# Reshaping a nanobody against a Bacillales autolysin

The target, an autolysin or possibly one domain of it: MKIIQKNFQFLESFEPLEKVQNIIVHHTSRAHMTADECHEFHQKERGWSGIGYNYFIEKNGNIIEGRGQHVGAHAYGHNRTSIGICITGDFDIETPTNQQWTSFLWLSSYMMKLYNLQPNQVLGHRELEGVQKSCPGILIDLDEVRSQVMEYITM

The starting nanobody: QVQLVESGGGLVQAGGSLRLSCAASGRTSSTDLLGWFRQAPGKERDIVAAILIDKDKIYYADSVKGRFTISRDNAKNTVYLQMNSLKPEDTAVYYCNAASRRRGTRETYSSWGQGTQVTVSS

A model of the two together, with the target as the first chain:
């Protein structure tokens, strides 16, 4: 497994992440959005510097570096203390591919080792206080996600 | 494969109630989720409530908890959404959705109803 660098053009530089307390899981709510399309969408439709996620997992399981280990724009009030991993899809109506799921588990374990995190620090966006949406999708059972992350890191 | 027909929408005053119905027909045996979604003008579609059939669990969006109740009648292949204490922000087109698993895979696909308008006046 590896993290692909696409050399996105950001309109500004970002602060490095110093204290990561969580991995926060997102979806795009779009069945077919690529990392390049997400970068353009965040720039052109939201007025952001570029893709807000730290990492983006495409339908084929490719792990694309977004903002990497820098402060993202993915979870209001949590950007400075979290890694945002977006898995592209609309998981209110579908499920991730096997390749996406394999990549998510690998990436989560890699980030957990890097930032000394435990499985209970892997959260879905909707689990954050004050969030009123279903992200990362209702078909994603977040207790099951944490259970599978635990199983993965103990292999 | 699954065909869905919604009914029960309409105009109601704030504080009022409506009951939406979604009649399902066709192949329903591989369905993982039956749910209600809504879309207000100019906004993205949002999930409102869902029955997760394999997990025997019900999900409600925070904005509707305690006010809306999803249920189903398996004999009639019908899913209901009882909407109480309606607010103007509940105004939207409401869609019924069935998420079904493709045979022999983990992939799912959605079937949607045509939508029913709910308008809550202040």
């Amino acid at each position: 497994m590896k993290i692909i660098q696409k050399n996105f053009q950001f309109l500004e530089s970002f602060e490095p992440l110093e204290k990561v307390q969580n991995i926060i899981v997102h979806h795009t709510s779009r069945a077919h959005m690529t990392a390049d399309e997400c970068h353009e969408f965040h720039q052109k439709e939201r007025g952001w510097s570029g893709i807000g996620y730290n990492y983006f997992i495409e339908k084929n399981g490719n792990i694309i570096e977004g903002r990497g280990q820098h402060v993202g724009a993915h979870a209001y009030g949590h950007n400075r203390t979290s890694i945002g991993i977006c898995i592209t899809g609309d998981f209110d109506i579908e499920t991730p591919t096997n390749q996406q799921w394999t990549s998510f588990l690998w990436l989560s374990s890699y980030m957990m080792k890097l930032y000394n995190l435990q499985p209970n620090q892997v959260l879905g966006h909707r689990e954050l206080e004050g969030v009123q949406k279903s992200c990362p999708g209702i078909l994603i059972d977040l207790d099951e996600v944490r259970s599978q992350v635990m199983e993965y890191i103990t292999m | 494969q699954v065909q869905l027909v919604e009914s029960g929408g309409g105009l109601v005053q704030a504080g009022g109630s409506l009951r939406l119905s979604c009649a399902a027909s066709g192949r329903t045996s591989s369905t993982d989720l039956l749910g209600w979604f809504r879309q207000a003008p100019g906004k993205e579609r949002d999930i409102v409530a869902a029955i997760l059939i394999d997990k025997d669990k019900i999900y409600y969006a925070d904005s509707v908890k305690g006010r809306f109740t999803i249920s189903r009648d398996n004999a009639k292949n019908t899913v209901y959404l009882q909407m109480n204490s309606l607010k103007p922000e509940d105004t939207a087109v409401y869609y019924c959705n069935a998420a079904s698993r493709r045979r022999g895979t983990r992939e799912t696909y959605s079937s949607w109803g045509q939508g029913t308008q709910v308008t809550v006046s202040s």

The site is mostly loops, notably the target's Asp92–Thr97 and Val131–Asp141 stretches, which meet both CDR and framework residues of the binder. Numbering is sequential along each chain, with no antibody scheme.

Every structure and binding effect here is computed, not measured. Each trial makes one or more swaps in the incumbent, the best binder so far.

## CDR3 and CDR2

After Arg101Leu, does the binder hold the target more or less tightly? Less tightly, the prediction says. This CDR3 arginine has no steady target contact, yet the leucine variant cannot be docked with confidence. The contacts do not explain why.

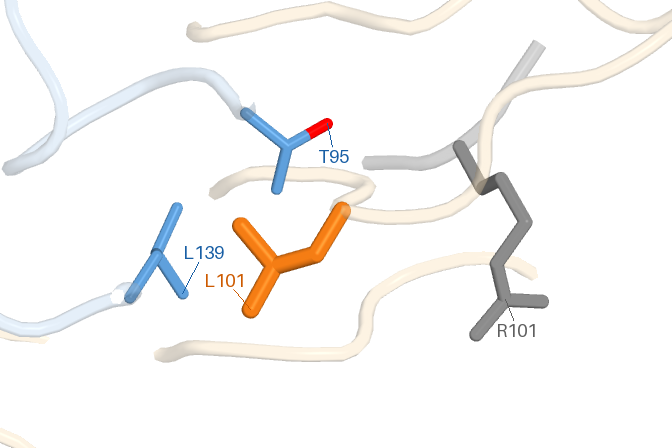
Arg101Leu overlaid on the incumbent's pose near target Thr95 and Leu139, with the old side chain gray, the new one orange and target residues blue. In every panel, a dashed line is a polar contact in that particular model; only those that persist from model to model count as bonds in the text.

Is Leu52Ser/Arg106Ser predicted to improve on the incumbent? No, it is a step backward. In CDR2, Leu52 rests on target Ile138, while Arg106 in CDR3 hydrogen-bonds through its backbone to target Thr95. The variant has no reliable pose. Lost hydrophobic cover over Ile138 is a plausible cause, but either swap could be responsible.

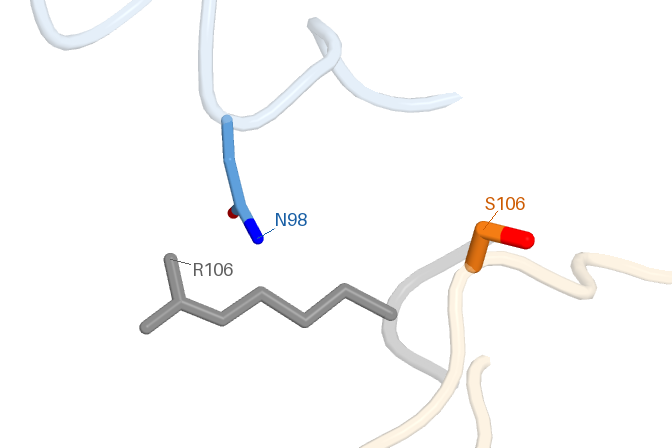
Arg106Ser overlaid on the incumbent's pose near target Asn98.

## Around Ile138 and Leu139

Is this binder improved by Leu33Asn? Apparently not; predicted binding worsens. Leu33 in CDR1 lies against target Ile138 and Leu139, and with asparagine the docking becomes uncertain. A polar amide is probably a poor partner for these greasy side chains.

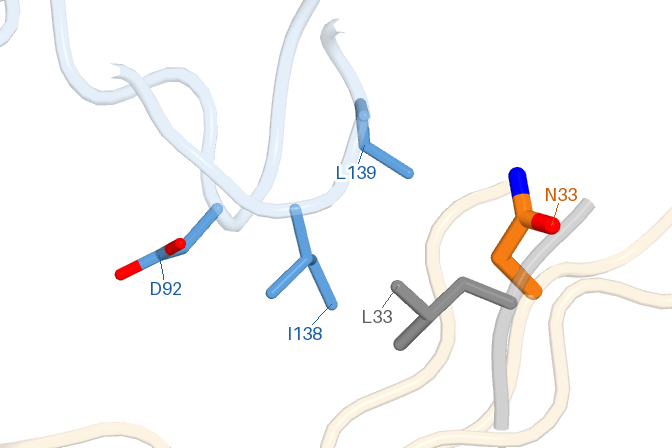
Leu33Asn with target Asp92, Ile138 and Leu139.

How does Tyr59Lys/Tyr109Phe affect the computed favorability of binding? It goes down. The CDR2 ring of Tyr59 covers target Ser134 and Ile138, whereas Tyr109 in CDR3 only grazes Ile93. No convincing pose emerges. Trading a broad ring for a flexible, charged chain looks the likelier cause, though the swaps are not separated.

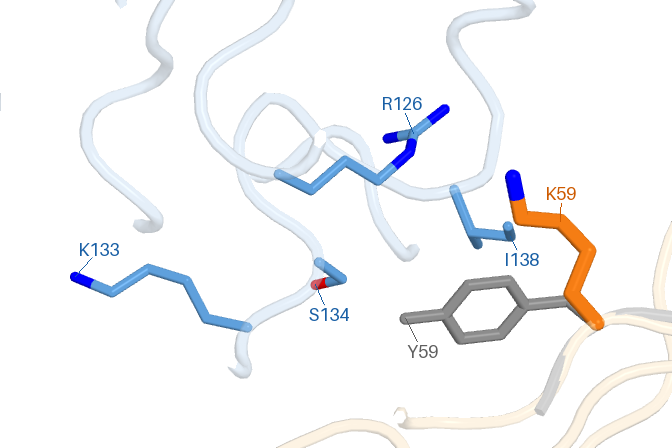
Tyr59Lys overlaid on the incumbent's pose near target Lys133, Ser134 and Ile138.

Is Leu33Met/Tyr59Arg better, worse or the same? Worse, by prediction. Both original residues press on target Ile138, and the variant finds no dependable placement. Methionine stays hydrophobic but loses leucine's branched shape, and arginine adds charge. Either could disturb the fit.

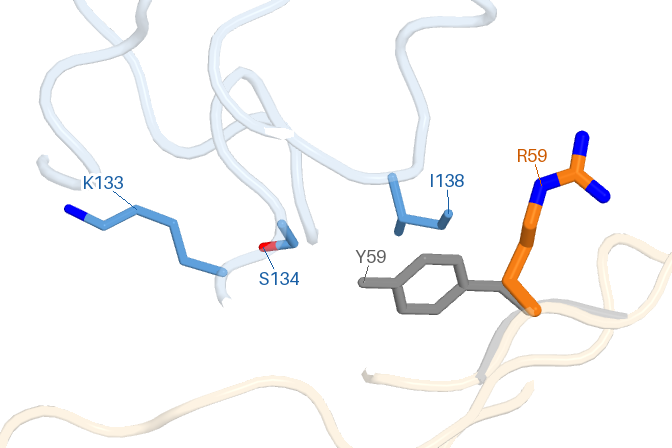
Tyr59Arg overlaid on the incumbent's pose near target Lys133, Ser134 and Ile138.

Does Asp32Leu make the nanobody bind better? Yes, predicted binding goes up, and this becomes the incumbent. The CDR1 aspartate has no lasting target contact, while leucine brushes target Leu139. The binder's Ala99 also comes to rest on target Ile93. Removing a charge beside this hydrophobic patch may let the surfaces settle together.

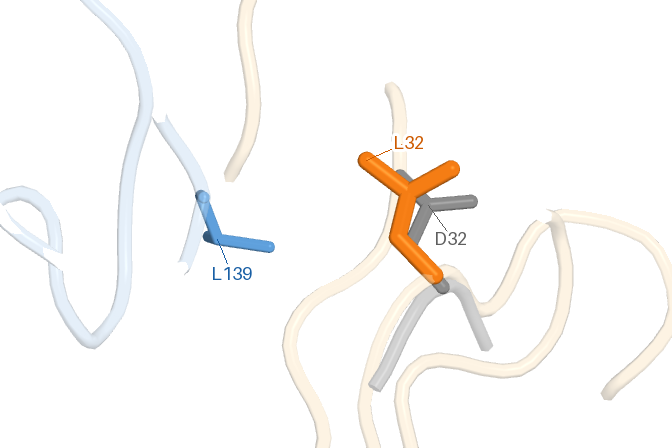
Asp32Leu with target Leu139.

After Leu32Glu/Tyr59Ile, is the grip tighter or looser? Far looser, as modelled, with no trustworthy pose. Glutamate puts an acid where leucine skims target Leu139, and isoleucine removes the ring over Ser134 and Ile138. Both could plausibly hurt.

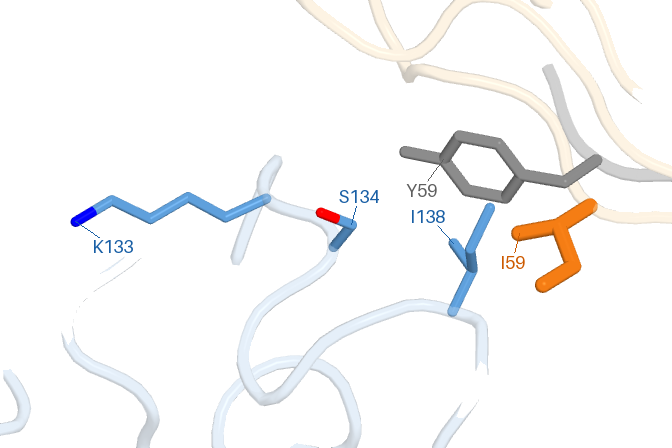
Tyr59Ile with target Lys133, Ser134 and Ile138.

## Around Ile93 and Thr95

Is Glu107Tyr a predicted improvement? No, it is a large step backward. This CDR3 glutamate only just reaches target Thr95, yet the tyrosine variant cannot be placed confidently. So slight a contact does not account for the loss.

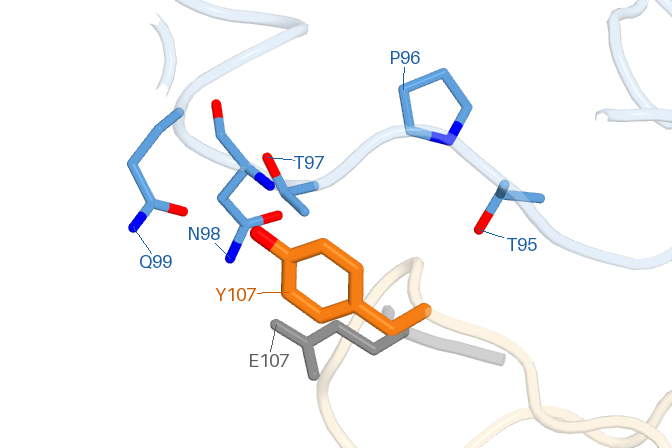
Glu107Tyr overlaid on the incumbent's pose near target Thr95, Thr97 and Asn98.

Does the binder benefit from Tyr59Trp/Thr108Ser? It appears not; predicted binding is about the same, so the incumbent stays. Tryptophan covers target Ser134 and Ile138 as tyrosine does. In CDR3, serine keeps threonine's hydrogen bond to the backbone of target Thr95 but gives up its packing there. Keeping a ring and a hydroxyl seems to preserve the essentials.

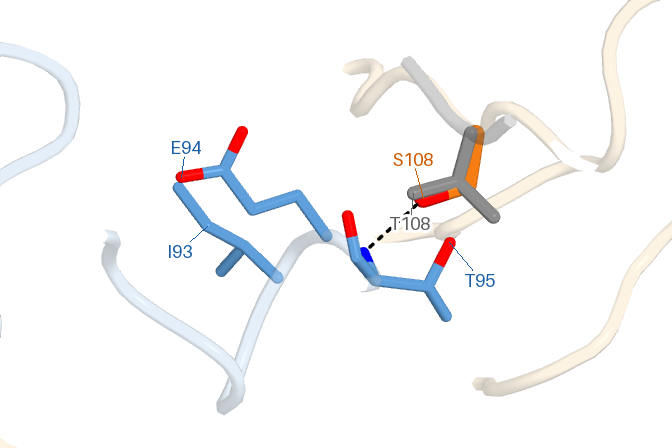
Thr108Ser with target Ile93, Glu94 and Thr95.

What does Leu33Tyr do to the computed favorability of binding? It falls steeply. Leucine's fit against target Ile138 and Leu139 gives way to an uncertain pose. With asparagine also faring poorly, this spot seems to need both leucine's nonpolar character and its size.

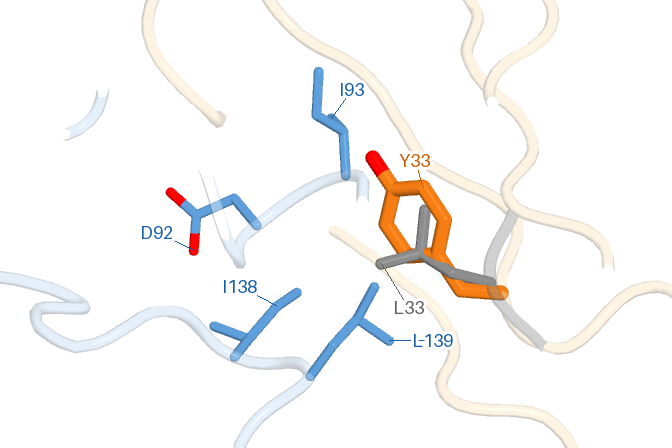
Leu33Tyr overlaid on the incumbent's pose near target Ile93, Ile138 and Leu139.

Is Ala99Val/Thr108Ser better, worse or level with the incumbent? Better, by prediction, and both swaps carry forward. Alanine in CDR3 packs against target Ile93, and valine reaches Leu139 as well. Ser108 trades threonine's packing for a further hydrogen bond to target Thr95, keeping the one to its backbone. Valine bridging the hydrophobic residues is an attractive explanation, but it is never tested alone.

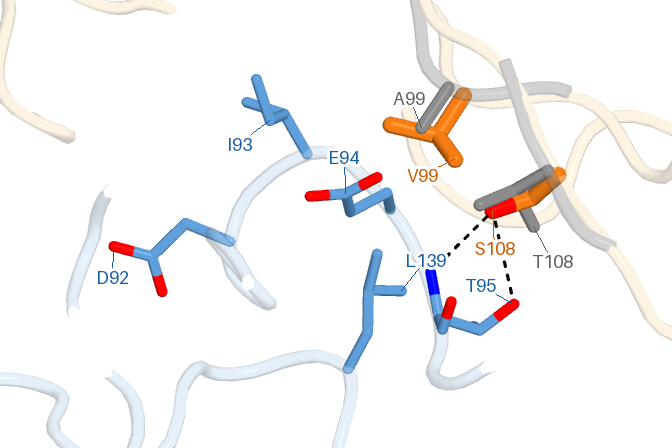
Ala99Val/Thr108Ser with target Ile93, Thr95 and Leu139.

## The flanks at Asp141 and Asn98

Does Lys55Arg/Tyr59Val strengthen binding? No, it is predicted to weaken it. Arginine keeps the CDR2 lysine's packing and salt bridge with target Asp141, but valine scarcely reaches the Ile138 that tyrosine covers. The binder's Glu107 gains contact with Thr97, while its framework residues Ile47 and Asp62 lose target Asp92 and Gln132, respectively. The missing ring is the likelier cause.

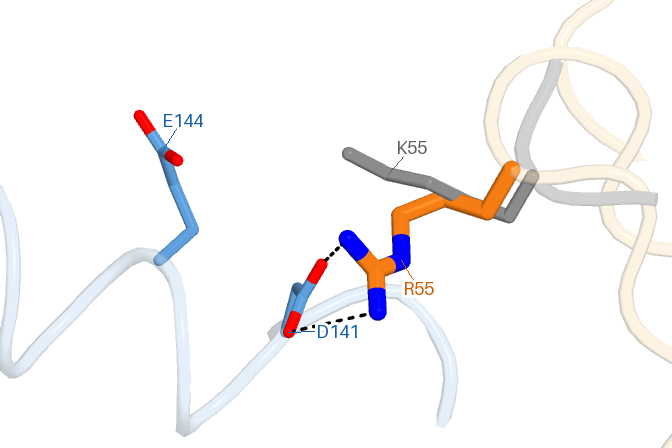
Lys55Arg with target Asp141 and Glu144.

After Tyr59Trp/Arg106Asp, does the binder hold on more or less tightly? More tightly, the prediction says, and this is the new incumbent. Trp59 touches target Ser134 as well as Ile138, the tyrosine's partner at this stage. Arg106 has its backbone bond to target Thr95 and leans on Asn98. Aspartate gives up the Thr95 bond but keeps the packing and hydrogen-bonds to Asn98, including its backbone, as suits a short acceptor beside a helix.

The binder's Lys57 also gains a salt bridge to target Asp141. Neither swap can take sole credit.

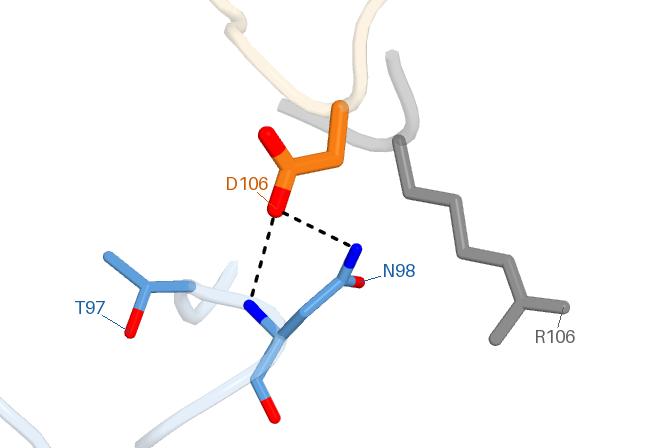
Arg106Asp with target Thr97 and Asn98.

## Along Thr95 and Leu139

Is Ser108Asp expected to beat the incumbent? No, it falls behind. Aspartate keeps serine's hydrogen bonds to target Thr95 and adds contact with Glu94, while the binder's Arg101 gains a bond to Thr95. Repulsion between Asp108 and the acidic Glu94 may outweigh these additions.

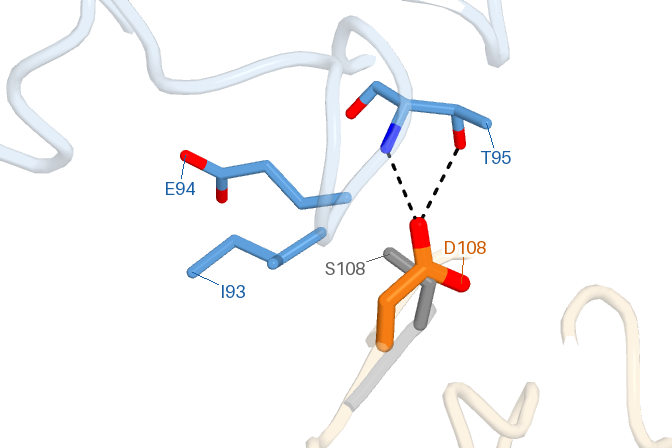
Ser108Asp with target Ile93, Glu94 and Thr95.

Is the binder improved by Leu32Gly? Apparently not; predicted binding is far worse. Leucine lightly touches target Thr95 and Leu139, glycine makes no steady contact, and the salt bridge from binder Lys57 to target Asp141 disappears. Since aspartate also trails leucine here, a sizeable nonpolar side chain may help hold CDR1 in shape.

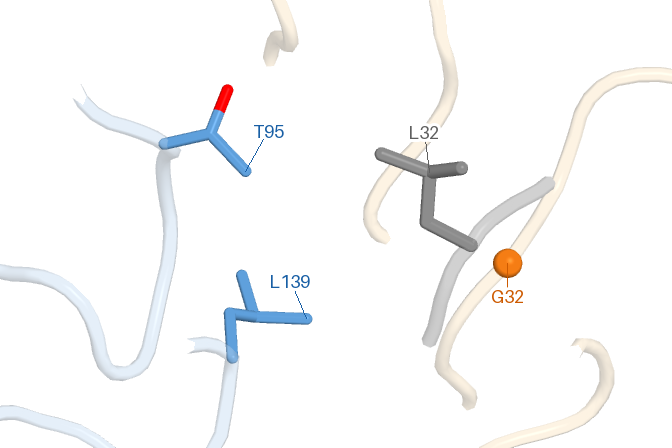
Leu32Gly with target Thr95 and Leu139.

How does Val99Leu/Arg101Ala affect the computed favorability of binding? It drops sharply, leaving no credible pose. Val99 sits against target Ile93 and Leu139, where leucine may be too long. Arg101 merely skims Thr95, but replacing it alone also hurt earlier, so either swap could be to blame.

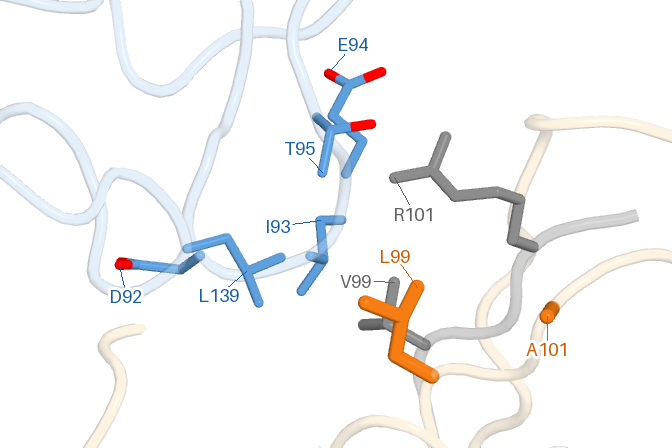
Val99Leu/Arg101Ala with target Ile93, Thr95 and Leu139.

## What this target wants

The best design overall carries Asp32Leu/Tyr59Trp/Ala99Val/Arg106Asp/Thr108Ser. It is predicted to bind far better than the start, with moderate confidence in the modelled interface.

Its sequence: QVQLVESGGGLVQAGGSLRLSCAASGRTSSTLLLGWFRQAPGKERDIVAAILIDKDKIWYADSVKGRFTISRDNAKNTVYLQMNSLKPEDTAVYYCNAVSRRRGTDESYSSWGQGTQVTVSS

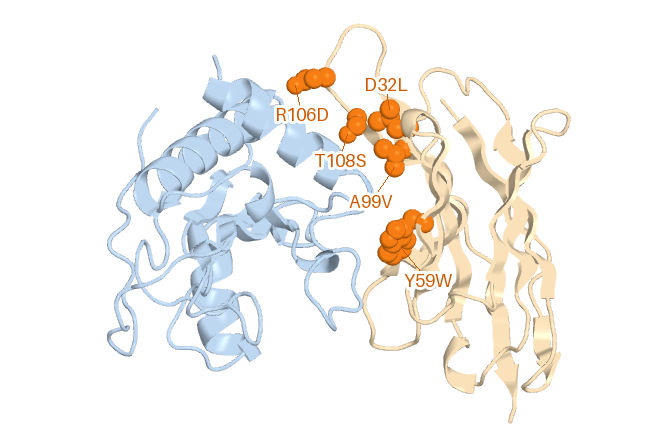
The final complex, with the target pale blue, the binder pale orange and side chains that differ from the start as orange spheres.

The predictions favor well-fitted hydrophobic cover for target Ile93, Ile138 and Leu139. The binder supplies it with Leu33, Leu52 and Val99, helped by framework Phe37, Ile47 and Trp112, with Leu32 at the edge. Position 59 seems to need an aromatic ring, although its replacements always come paired with other swaps.

Around that core, the favored design uses small polar side chains: Ser108 for target Thr95, Ser110 for the Ile93 backbone and Asp106 for Asn98. Binder Lys57 and Glu44 form salt bridges with target Asp141 and Arg30, respectively. Binder Asp46 sits near the like-charged target Asp92, a possible weakness left untested.

The predictions argue against polar or bulky residues at binder position 33, an acid or glycine at 32, aspartate at 108 and tyrosine at 107. They also favor keeping Arg101, however little it touches the target.